Student: Here is the target, a GINS subunit domain-containing protein from Plasmodiidae: MSTKSPCLEILPFLFREEQISNRIQTFPTETMKKAYLELKGYFEQYKIYAEKLINFNGSMNDENQRKEKLTIKLRCEYYAVLFSQSSKLLNEYINFRNRLILELAINVNGLINSIHPNVIQRLNEDEKKELQRYCENIRNERTKSKLQNKFTVCFLNDLIIEDLNYEGLENEKKPRNVFYVAGMKVSVFEDKALDLQKCEWAKILKD
And here is the starting binder, a nanobody, numbered sequentially along the chain: QVQLQESGGGLVQAGGSLRLSCAASGNRFSIYLMGWYRQAPGKEREFVAAITLFGTTKYADSVKGRFTISRDNAKNTVYLQMNSLKPEDTAVYYCASNEGDYWGQGTQVTVSS

Computed backbone of the complex, before any changes:
Amino acid sequence: MSTKSPCLEILPFLFREEQISNRIQTFPTETMKKAYLELKGYFEQYKIYAEKLINFNGSMNDENQRKEKLTIKLRCEYYAVLFSQSSKLLNEYINFRNRLILELAINVNGLINSIHPNVIQRLNEDEKKELQRYCENIRNERTKSKLQNKFTVCFLNDLIIEDLNYEGLENEKKPRNVFYVAGMKVSVFEDKALDLQKCEWAKILKD
Amino acid sequence: QVQLQESGGGLVQAGGSLRLSCAASGNRFSIYLMGWYRQAPGKEREFVAAITLFGTTKYADSVKGRFTISRDNAKNTVYLQMNSLKPEDTAVYYCASNEGDYWGQGTQVTVSS
């Protein structure tokens, strides 16, 4: 049995499977623990080689010393790349799962008890808290929006903008930014939908 | 790709102080070492100071005790505080990443007697 990298081999496979199905799967708790340990390991090696480089005192007139310094520098770069790639993959996987969790909440209009228990048990504890938060926000929005129209928009480009469906109270100051992907369909209030279309950031879909 | 932008150079009297800044663009984790080098007219570029992403510093003997390198990782910016400046410190100061993978354009420091 070969030992596969949690960050660079196992998680990309799990991520791809969930992308293809577009369906939340059981959170891979043990794989994620190993992935965070692997990421930490890359960072520690990066630190070790950076310290070796700054403390290197071999003569640049000696070819063997030049080669040794180059090797240390290449090790720094190697582990910096592994750390950056592993971190990016972990974050993309987590963000993708959060998008699926948001879609779960939207599909039941914030009625969390309508979600099958088998789906809920696929989530880790942080994900369950996020699902509850999404559902609560949707229910608060529905109560406020009984007097407002909503349109479905399809995003034309990838955008990082403030949460289009955030309706904070006076003491909840700023909405967080959300990454909207080209092709993503989102239900938004009429005024925001018209603004998005006017700026050519999204297209309003007819029903 | 990394781009480096120096600032803070200028004219100062001997015994005075200047603070140089170097802002780096790009992935901060690809920049494991930032440093300052200087080149006086007619001389070869020489090492001044360096700092790792993790805060370990190194200085040339000629500047120890007078210059301090520091780093703000949130701003991806490295600083060189230069105190007790001497006419011999007059040079173009260059910011470099990873011992010369990328160089800034340089900033002139002139110390008058």
């Amino acid at each position: 049995m070969s030992t596969k990298s949690p960050c660079l081999e196992i998680l990309p496979f799990l991520f791809r499977e969930e992308q293809i199905s577009n369906r939340i799967q059981t959170f891979p708790t043990e794989t994620m623990k190993k992935a965070y340990l692997e990421l930490k390991g890359y960072f520690e090696q990066y630190k070790i080689y950076a310290e070796k480089l700054i403390n290197f005192n071999g003569s640049m007139n000696d070819e063997n010393q030049r080669k040794e310094k180059l090797t240390i520098k290449l090790r720094c770069e190697y582990y910096a790349v592994l750390f950056s790639q592993s971190s990016k993959l972990l974050n993309e996987y987590i963000n993708f799962r959060n998008r699926l969790i948001l879609e779960l909440a939207i599909n039941v209009n914030g009625l969390i008890n309508s979600i099958h228990p088998n789906v809920i048990q696929r989530l880790n504890e942080d994900e369950k808290k996020e699902l509850q938060r999404y559902c609560e926000n949707i229910r608060n929005e529905r109560t406020k929006s009984k007097l407002q129209n909503k349109f479905t928009v399809c995003f034309l480009n990838d955008l990082i903008i403030e949460d289009l469906n955030y309706e904070g109270l006076e003491n909840e100051k700023k909405p967080r930014n959300v990454f909207y992907v080209a092709g993503m369909k989102v239900s938004v209030f009429e005024d925001k939908a018209l603004d998005l279309q006017k700026c050519e950031w999204a297209k309003i879909l007819k029903d | 790709q990394v781009q480096l932008q120096e600032s803070g150079g200028g004219l100062v009297q001997a015994g005075g102080s200047l603070r140089l800044s170097c802002a780096a663009s790009g992935n901060r984790f690809s920049i494991y070492l930032m440093g300052w080098y200087r080149q006086a007219p007619g001389k070869e570029r020489e090492f001044v100071a360096a700092i790792t992403l993790f805060g370990t510093t190194k200085y040339a003997d000629s500047v120890k005790g007078r210059f301090t390198i520091s780093r703000d990782n949130a701003k991806n910016t490295v600083y060189l505080q230069m105190n007790s400046l001497k006419p011999e410190d007059t040079a173009v100061y260059y910011c470099a990443s990873n011992e010369g993978d990328y160089w800034g354009q340089g900033t002139q420091v002139t110390v008058s007697s």
What does the site look like?

Tutor: It is a helical surface. Greasy and aromatic target residues such as Tyr46, Leu53 and Ile54 lie among charged ones: Lys47, Lys69, Lys73, Glu51 and Glu77. The binder reaches it with all three CDR loops. Every structure and every outcome here comes from a prediction model, not a laboratory measurement, so whether any of these designs really binds is unknown.

Student: Take Glu99Asp, in CDR3. Gain, loss or neutral for binding?

Tutor: Gain, by prediction, and Asp99 joins the baseline. Glu99 packs on target Leu53 and forms a salt bridge with target Lys69. Asp99 gives up the packing but keeps the salt bridge. A likely reason is that the shorter acid still pairs with the lysine while placing less of its chain against a greasy neighbor.

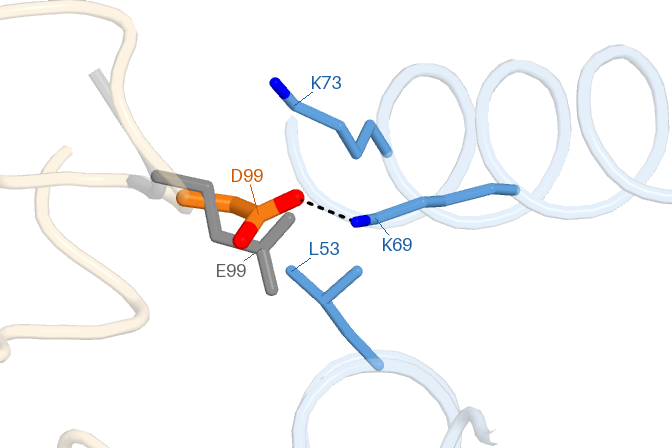
Close-up of Glu99Asp, with the old side chain gray, the new one orange, and target residues Leu53, Lys69 and Lys73 blue. Here and below, any dashes link polar atoms that lie close in one sampled model; the text counts only contacts that most of the models share.

Student: Next, Tyr32Met/Lys58Leu, one edit in CDR1 and one in CDR2. Does the pair make this a better binder?

Tutor: No, a far worse one, according to the model, so the baseline stands. Tyr32 packs on target Tyr46, Leu53 and Cys76, while Lys58 packs on target Ile54 and hydrogen-bonds to its backbone. With both replaced, the model no longer places the binder with confidence. The pair removes an aromatic ring and a charged, hydrogen-bonding chain, and either loss could matter; this design can't separate them.

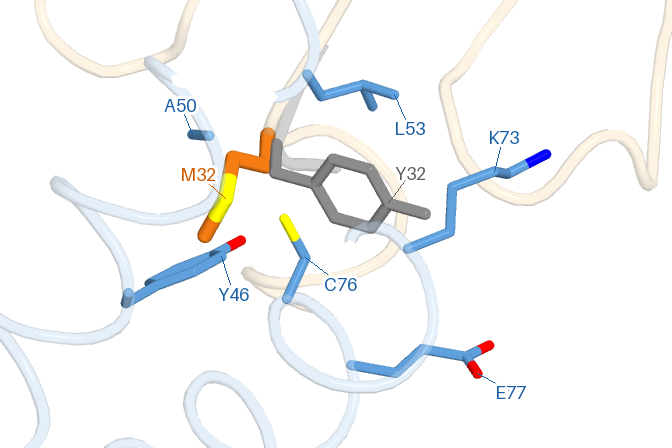
Close-up of Tyr32Met, the variant laid onto the earlier design's pose, with target residues Tyr46, Ala50, Leu53, Lys73, Cys76 and Glu77.

Student: How does predicted affinity change with Phe29Ile in CDR1?

Tutor: It rises, and Ile29 is carried forward. Phe29 packs on target Phe83, and its backbone hydrogen-bonds to target Tyr46. Ile29 keeps both contacts and also packs on the Tyr46 side chain. The smaller, branched side chain probably fits this greasy spot more closely than the flat ring.

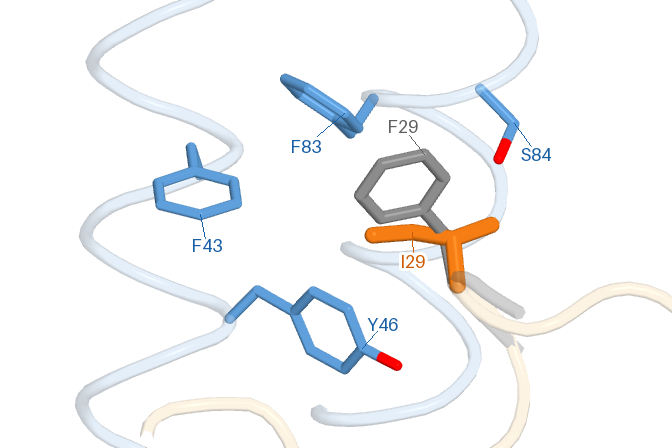
Close-up of Phe29Ile, with target residues Phe43, Tyr46, Phe83 and Ser84.

Student: Is Ser30Gly/Asn98Ile, in CDR1 and CDR3, expected to enhance affinity or reduce it?

Tutor: To reduce it, and by a lot, so neither edit is kept. Ser30 makes only slight contact with target Tyr46, whereas the backbone of Asn98 hydrogen-bonds to target Lys73. The variant has no reliable predicted placement, so there are no new contacts to compare. Swapping polar Asn98 for a greasy side chain beside a lysine may hurt, but the extra flexibility of Gly30 could contribute too.

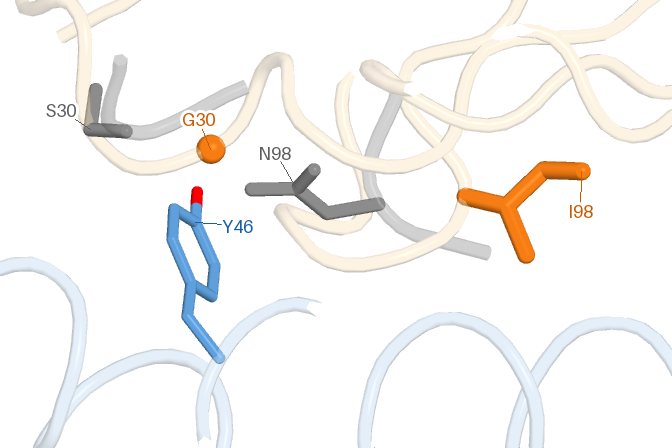
Close-up of Asn98Ile and Ser30Gly, the variant laid onto the earlier design's pose, with target residue Tyr46.

Student: Arg28Phe/Leu53Asp, in CDR1 and CDR2: good idea or bad idea for binding?

Tutor: Good idea: predicted affinity rises, and both edits enter the baseline. Arg28 has no lasting contact with the target, but Phe28 packs on target Tyr46 and Ala80. In CDR2, Leu53 packs on target Tyr46; Asp53 still does and adds a hydrogen bond to it. Ile29 shifts as well, leaving target Tyr46 and Phe83 for Val81 and Ser84. The new ring and the new hydrogen bond both plausibly help, though their shares can't be told apart.

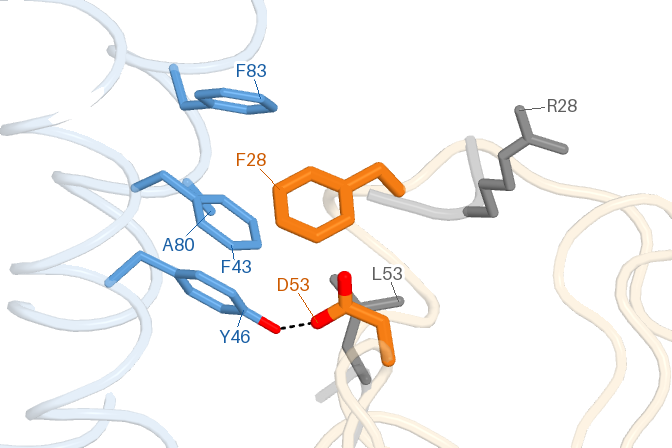
Close-up of Leu53Asp and Arg28Phe, with target residues Phe43, Tyr46, Ala80 and Phe83.

Student: Would Ile29Leu/Lys58Asn, in CDR1 and CDR2, be bad news for binding?

Tutor: Yes, bad news: the prediction is worse than the baseline, which stays put. Ile29 packs on target Val81 and Ser84, but Leu29 holds no steady contact, and neighboring Phe28 lets go of target Tyr46 and Ala80. Asn58 keeps Lys58's packing on target Ile54 and adds a hydrogen bond to that residue's backbone. The lost CDR1 packing is the likelier cause, though the edits weren't tried separately.

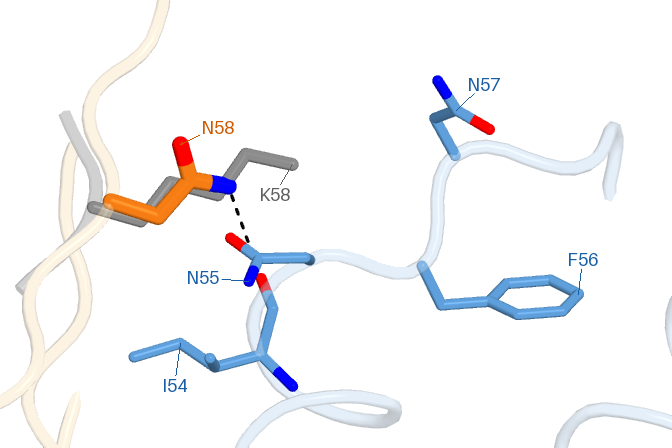
Close-up of Lys58Asn, with target residues Ile54, Asn55, Phe56 and Asn57.

Student: How would you label Thr56Ser, in CDR2: gain, loss or neutral?

Tutor: Neutral, as modelled, so the baseline keeps Thr56. Threonine both hydrogen-bonds to target Glu51 and packs on it. Serine keeps the hydrogen bond and loses the packing. Both side chains carry a hydroxyl, which seems to be what counts here; the extra methyl group adds little.

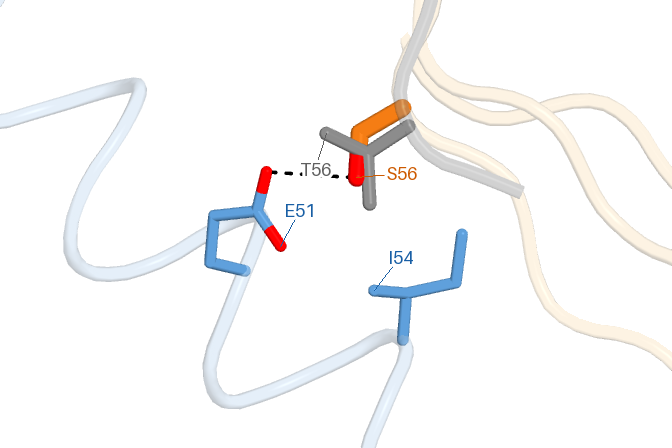
Close-up of Thr56Ser, with target residues Glu51 and Ile54.

Student: Does Leu33Glu, in CDR1, make a better binder?

Tutor: No, a much worse one by prediction, and Leu33 stays. Leu33 packs on target Leu53 and Ile54, but Glu33 has no stable contact with the target. Phe28 also loses target Tyr46 and Ala80, and Ile29 loses target Ser84. A negative charge is presumably a poor match for two greasy side chains.

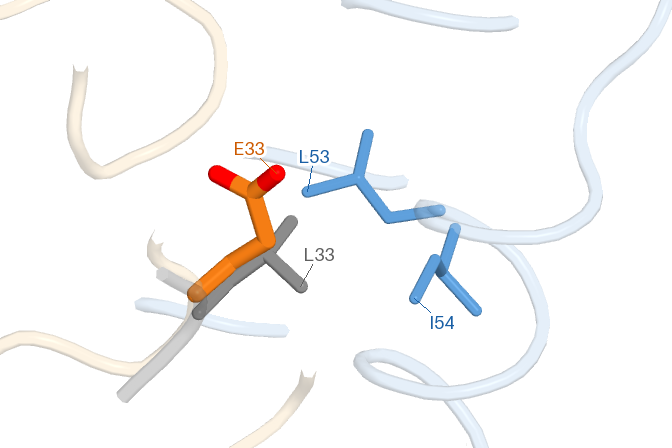
Close-up of Leu33Glu, with target residues Leu53 and Ile54.

Student: What happens to predicted affinity with Thr52Asn/Asn98Glu, in CDR2 and CDR3?

Tutor: It falls, and the baseline is unchanged. Locally that looks odd. Thr52 packs on target Ile54; Asn52 does too, and adds hydrogen bonds to target Glu51 and the backbone of target Ala50. At position 98, the backbone hydrogen bond to target Lys73 survives. The visible cost is elsewhere: Phe28 loses its packing on target Tyr46 and Ala80. That may explain the drop, but the contacts don't settle it or show which edit is responsible.

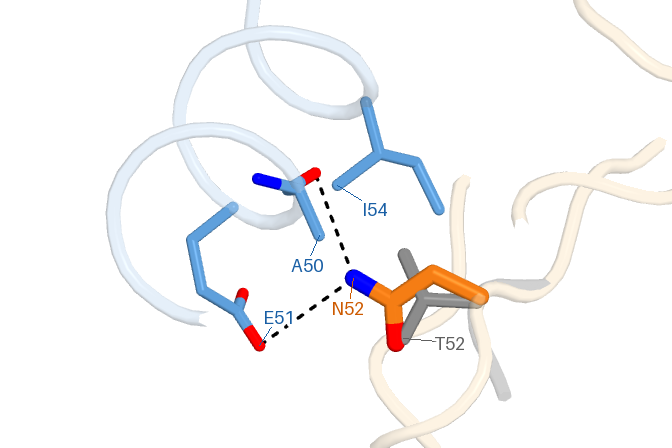
Close-up of Thr52Asn, the old binder laid onto the new pose, with target residues Ala50, Glu51 and Ile54.

Student: Is Ile29Asp/Phe54Leu, in CDR1 and CDR2, expected to be enhancing or reducing?

Tutor: Strongly reducing, so the baseline holds. Ile29 packs on target Val81 and Ser84, and Phe54 covers target Tyr46, Lys47, Ala50 and Glu51. The model can't settle on a pose for the double variant. Placing a charge where Ile29 meets a greasy valine is a probable problem, and losing the ring at 54 may be another, but they were only tried together.

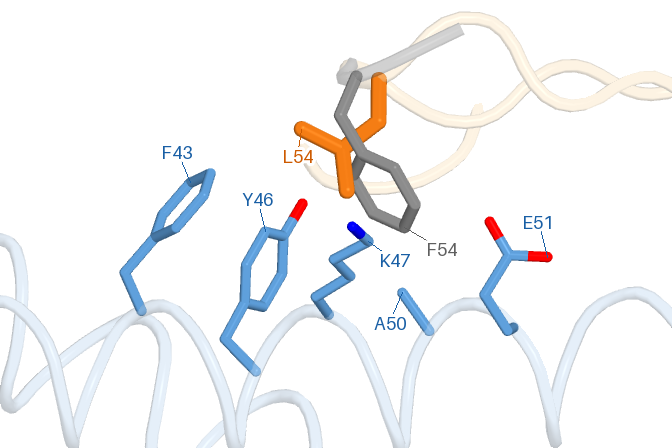
Close-up of Phe54Leu, with target residues Phe43, Tyr46, Lys47, Ala50 and Glu51.

Student: And Phe54Tyr by itself: good idea or bad idea?

Tutor: Neither, really: predicted binding holds steady, and Phe54 remains in the baseline. Tyr54 keeps all of Phe54's packing and adds target Phe43, plus hydrogen bonds to target Glu51 and the backbone of target Lys47. On paper that is a richer set of contacts, yet no gain is predicted. Perhaps the polar hydroxyl gives up about as much contact with water as it wins back from the target.

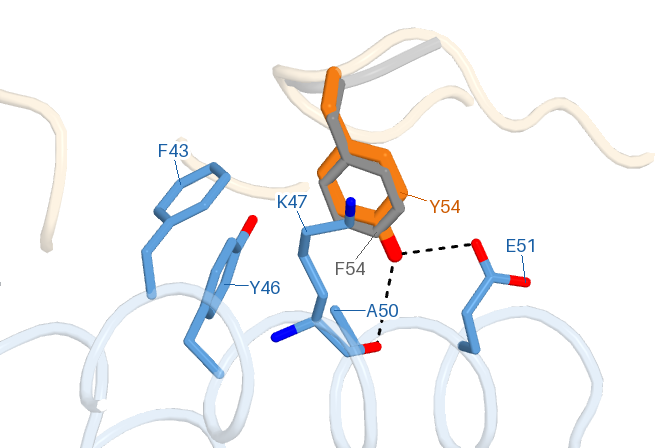
Close-up of Phe54Tyr, with target residues Phe43, Tyr46, Lys47, Ala50 and Glu51.

Student: Is Tyr32Arg/Leu33Val, both in CDR1, bad news for the binder?

Tutor: Yes, very bad news in the prediction, and neither edit is adopted. In the baseline, Tyr32 packs on target Tyr46, Cys76 and Glu77, and Leu33 on target Leu53 and Ile54. The variant's pose is too uncertain to read. Trading an aromatic ring for a charged, flexible chain looks like the harsher change, since valine is still greasy, but that is inference from a joint result.

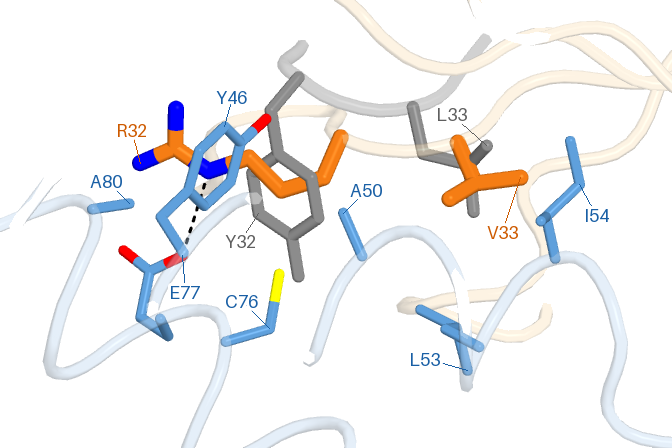
Close-up of Tyr32Arg and Leu33Val, with target residues Tyr46, Ala50, Leu53, Ile54, Cys76, Glu77 and Ala80.

Student: Phe28Arg/Ile29Phe puts the starting residues back at two CDR1 positions. Gain, loss or neutral?

Tutor: Loss, as predicted, so Phe28 and Ile29 stay. Phe28 packs on target Tyr46 and Ala80, and Arg28 makes no lasting contact. Ile29 packs on target Val81 and Ser84, and Phe29 keeps only Ser84. Less greasy surface is covered, which fits the drop, though the two edits share the blame.

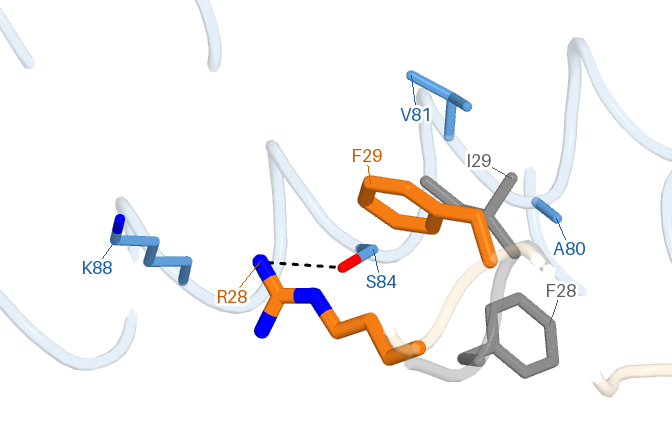
Close-up of Ile29Phe and Phe28Arg, the old binder laid onto the new pose, with target residues Ala80, Val81, Ser84 and Lys88.

Student: Does Tyr32Lys alone make this a better binder?

Tutor: No, the model rates it far worse, and the baseline keeps Tyr32. Lys32 still packs on target Tyr46 and picks up Ala80, but loses Cys76 and Glu77. Nearby, Phe28 loses both its contacts and Ile29 loses target Val81. A lysine chain has no ring to spread over this surface, which probably leaves the whole loop less well held.

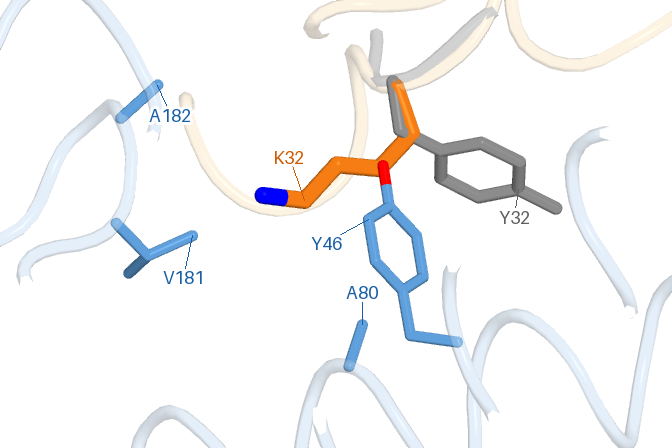
Close-up of Tyr32Lys, the old binder laid onto the new pose, with target residues Tyr46, Ala80, Val181 and Ala182.

Student: What does Phe28Lys, in CDR1, do to predicted affinity?

Tutor: It lowers it, and Phe28 is retained. Lys28 makes no steady contact in place of Phe28's packing on target Tyr46 and Ala80, and Ile29 loses target Val81 and Ser84. This is a single edit, so the loss belongs to it: a charged chain seems a poor substitute for a greasy ring here.

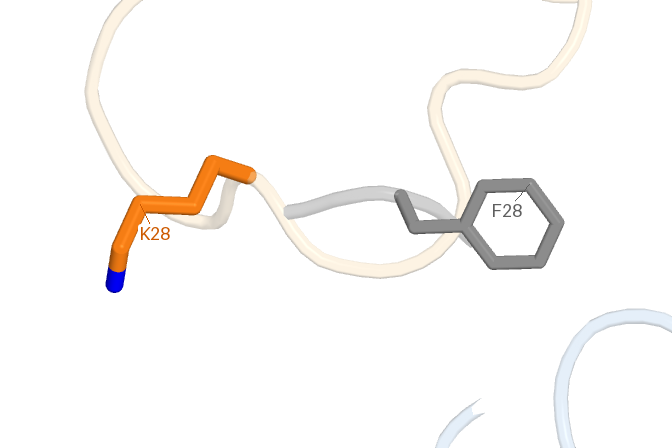
Close-up of Phe28Lys, the old binder laid onto the new pose, with no target residue close enough to be drawn.

Student: Is Asn98Gly, in CDR3, expected to enhance or reduce affinity?

Tutor: To reduce it, so Asn98 stays. The backbone hydrogen bond to target Lys73 is still there with glycine, and the only listed loss is Ile29's packing on target Ser84, far off in CDR1. The contacts don't really explain the result. Glycine's flexibility might make the loop less settled, but that is a guess.

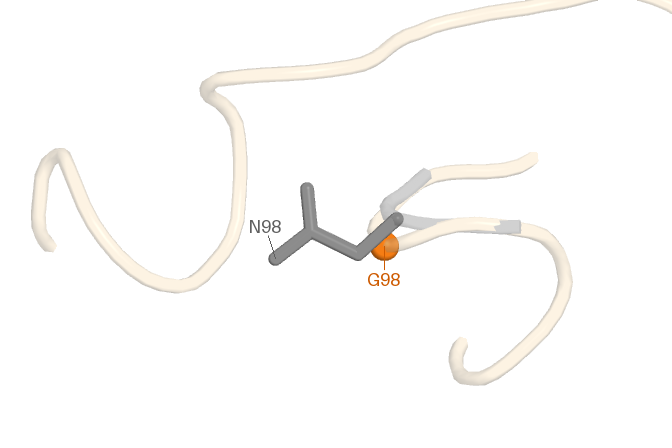
Close-up of Asn98Gly, with no target residue close enough to be drawn.

Student: Thr57Tyr/Asp99Ser, in CDR2 and CDR3: good idea or bad?

Tutor: Bad idea; predicted binding drops, and the baseline is kept. Position 57 only grazes target Ile54, with threonine or tyrosine alike. At 99, Asp holds a salt bridge with target Lys69, while Ser99 merely brushes target Leu53 and Lys73. Losing the negative charge opposite a lysine is the likelier cause, though Thr57Tyr can't be cleared.

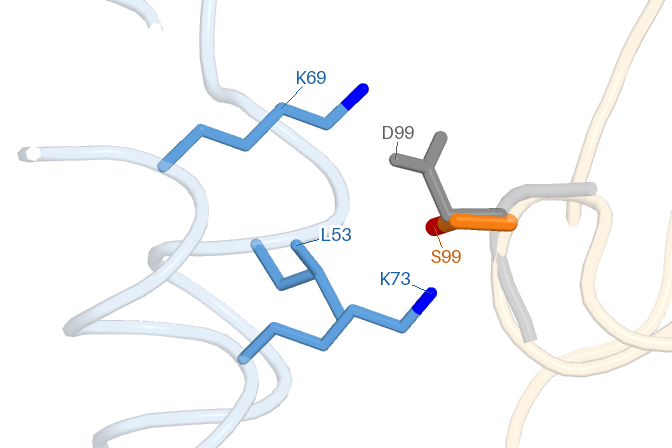
Close-up of Asp99Ser, with target residues Leu53, Lys69 and Lys73.

Student: Would Asp101Tyr, in CDR3, be bad news?

Tutor: Neither good nor bad: predicted affinity is about level, and the baseline keeps Asp101. Asp101 forms a salt bridge with target Lys73 but sits close to target Glu77, which has the same charge. Tyr101 makes no firm contact, and the backbone hydrogen bond from Asn98 to target Lys73 goes too. Relief from the repulsion may offset what is lost.

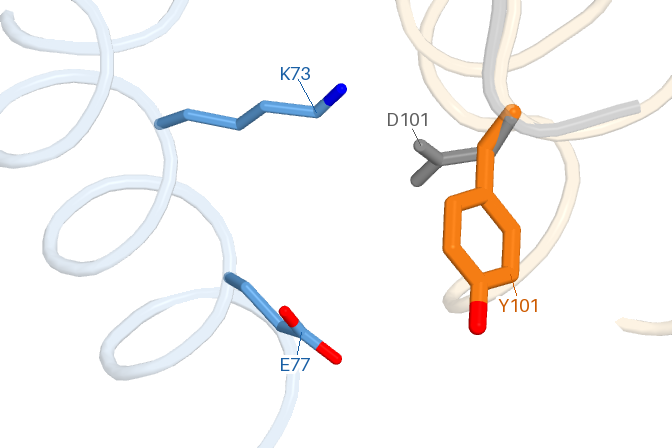
Close-up of Asp101Tyr, with target residues Lys73 and Glu77.

Student: So which design comes out on top?

Tutor: The baseline carrying Glu99Asp, Phe29Ile and Arg28Phe/Leu53Asp, which is predicted to be far better than the start: QVQLQESGGGLVQAGGSLRLSCAASGNFISIYLMGWYRQAPGKEREFVAAITDFGTTKYADSVKGRFTISRDNAKNTVYLQMNSLKPEDTAVYYCASNDGDYWGQGTQVTVSS

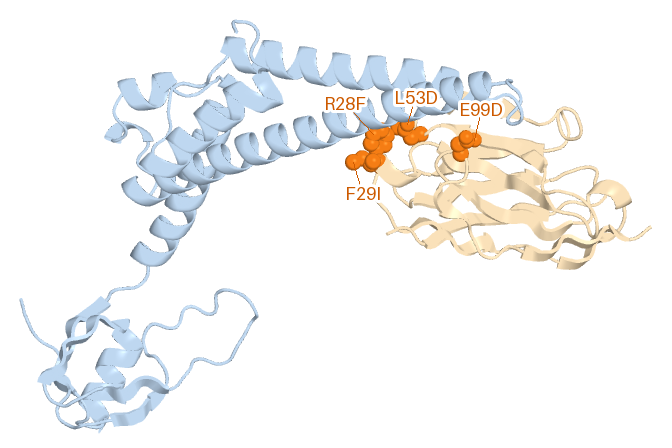
The whole final complex, target pale blue and binder pale orange, with the side chains that differ from the start as orange spheres.

Student: What does this target want from a binder, then?

Tutor: The predictions favor a greasy, well-fitted CDR1. Position 28 suits phenylalanine; lysine is worse there on its own. Position 29 favors isoleucine over phenylalanine, while leucine and aspartate appear only in losing pairs. Position 32 wants tyrosine's ring: lysine alone is heavily penalized, and methionine and arginine fall in pairs. Position 33 needs a greasy side chain such as leucine, never an acid; valine remains unresolved.

In CDR2, position 54 takes phenylalanine or tyrosine equally well, and 56 needs only a small hydroxyl side chain, threonine or serine. Asp53 arrived together with Phe28, so its own value is unproven. Keeping Thr52 and Lys58 is the cautious choice, as their replacements were only tried in losing pairs.

In CDR3, position 99 wants a negative charge facing target Lys69, and aspartate does better than glutamate. Asn98 is worth keeping, even though its contacts don't show why. Position 101 is tolerant, accepting aspartate or tyrosine. Above all, avoid putting charges where CDR1 meets the greasy patch, and don't assume that more contacts mean stronger predicted binding: Phe54Tyr adds several and gains nothing.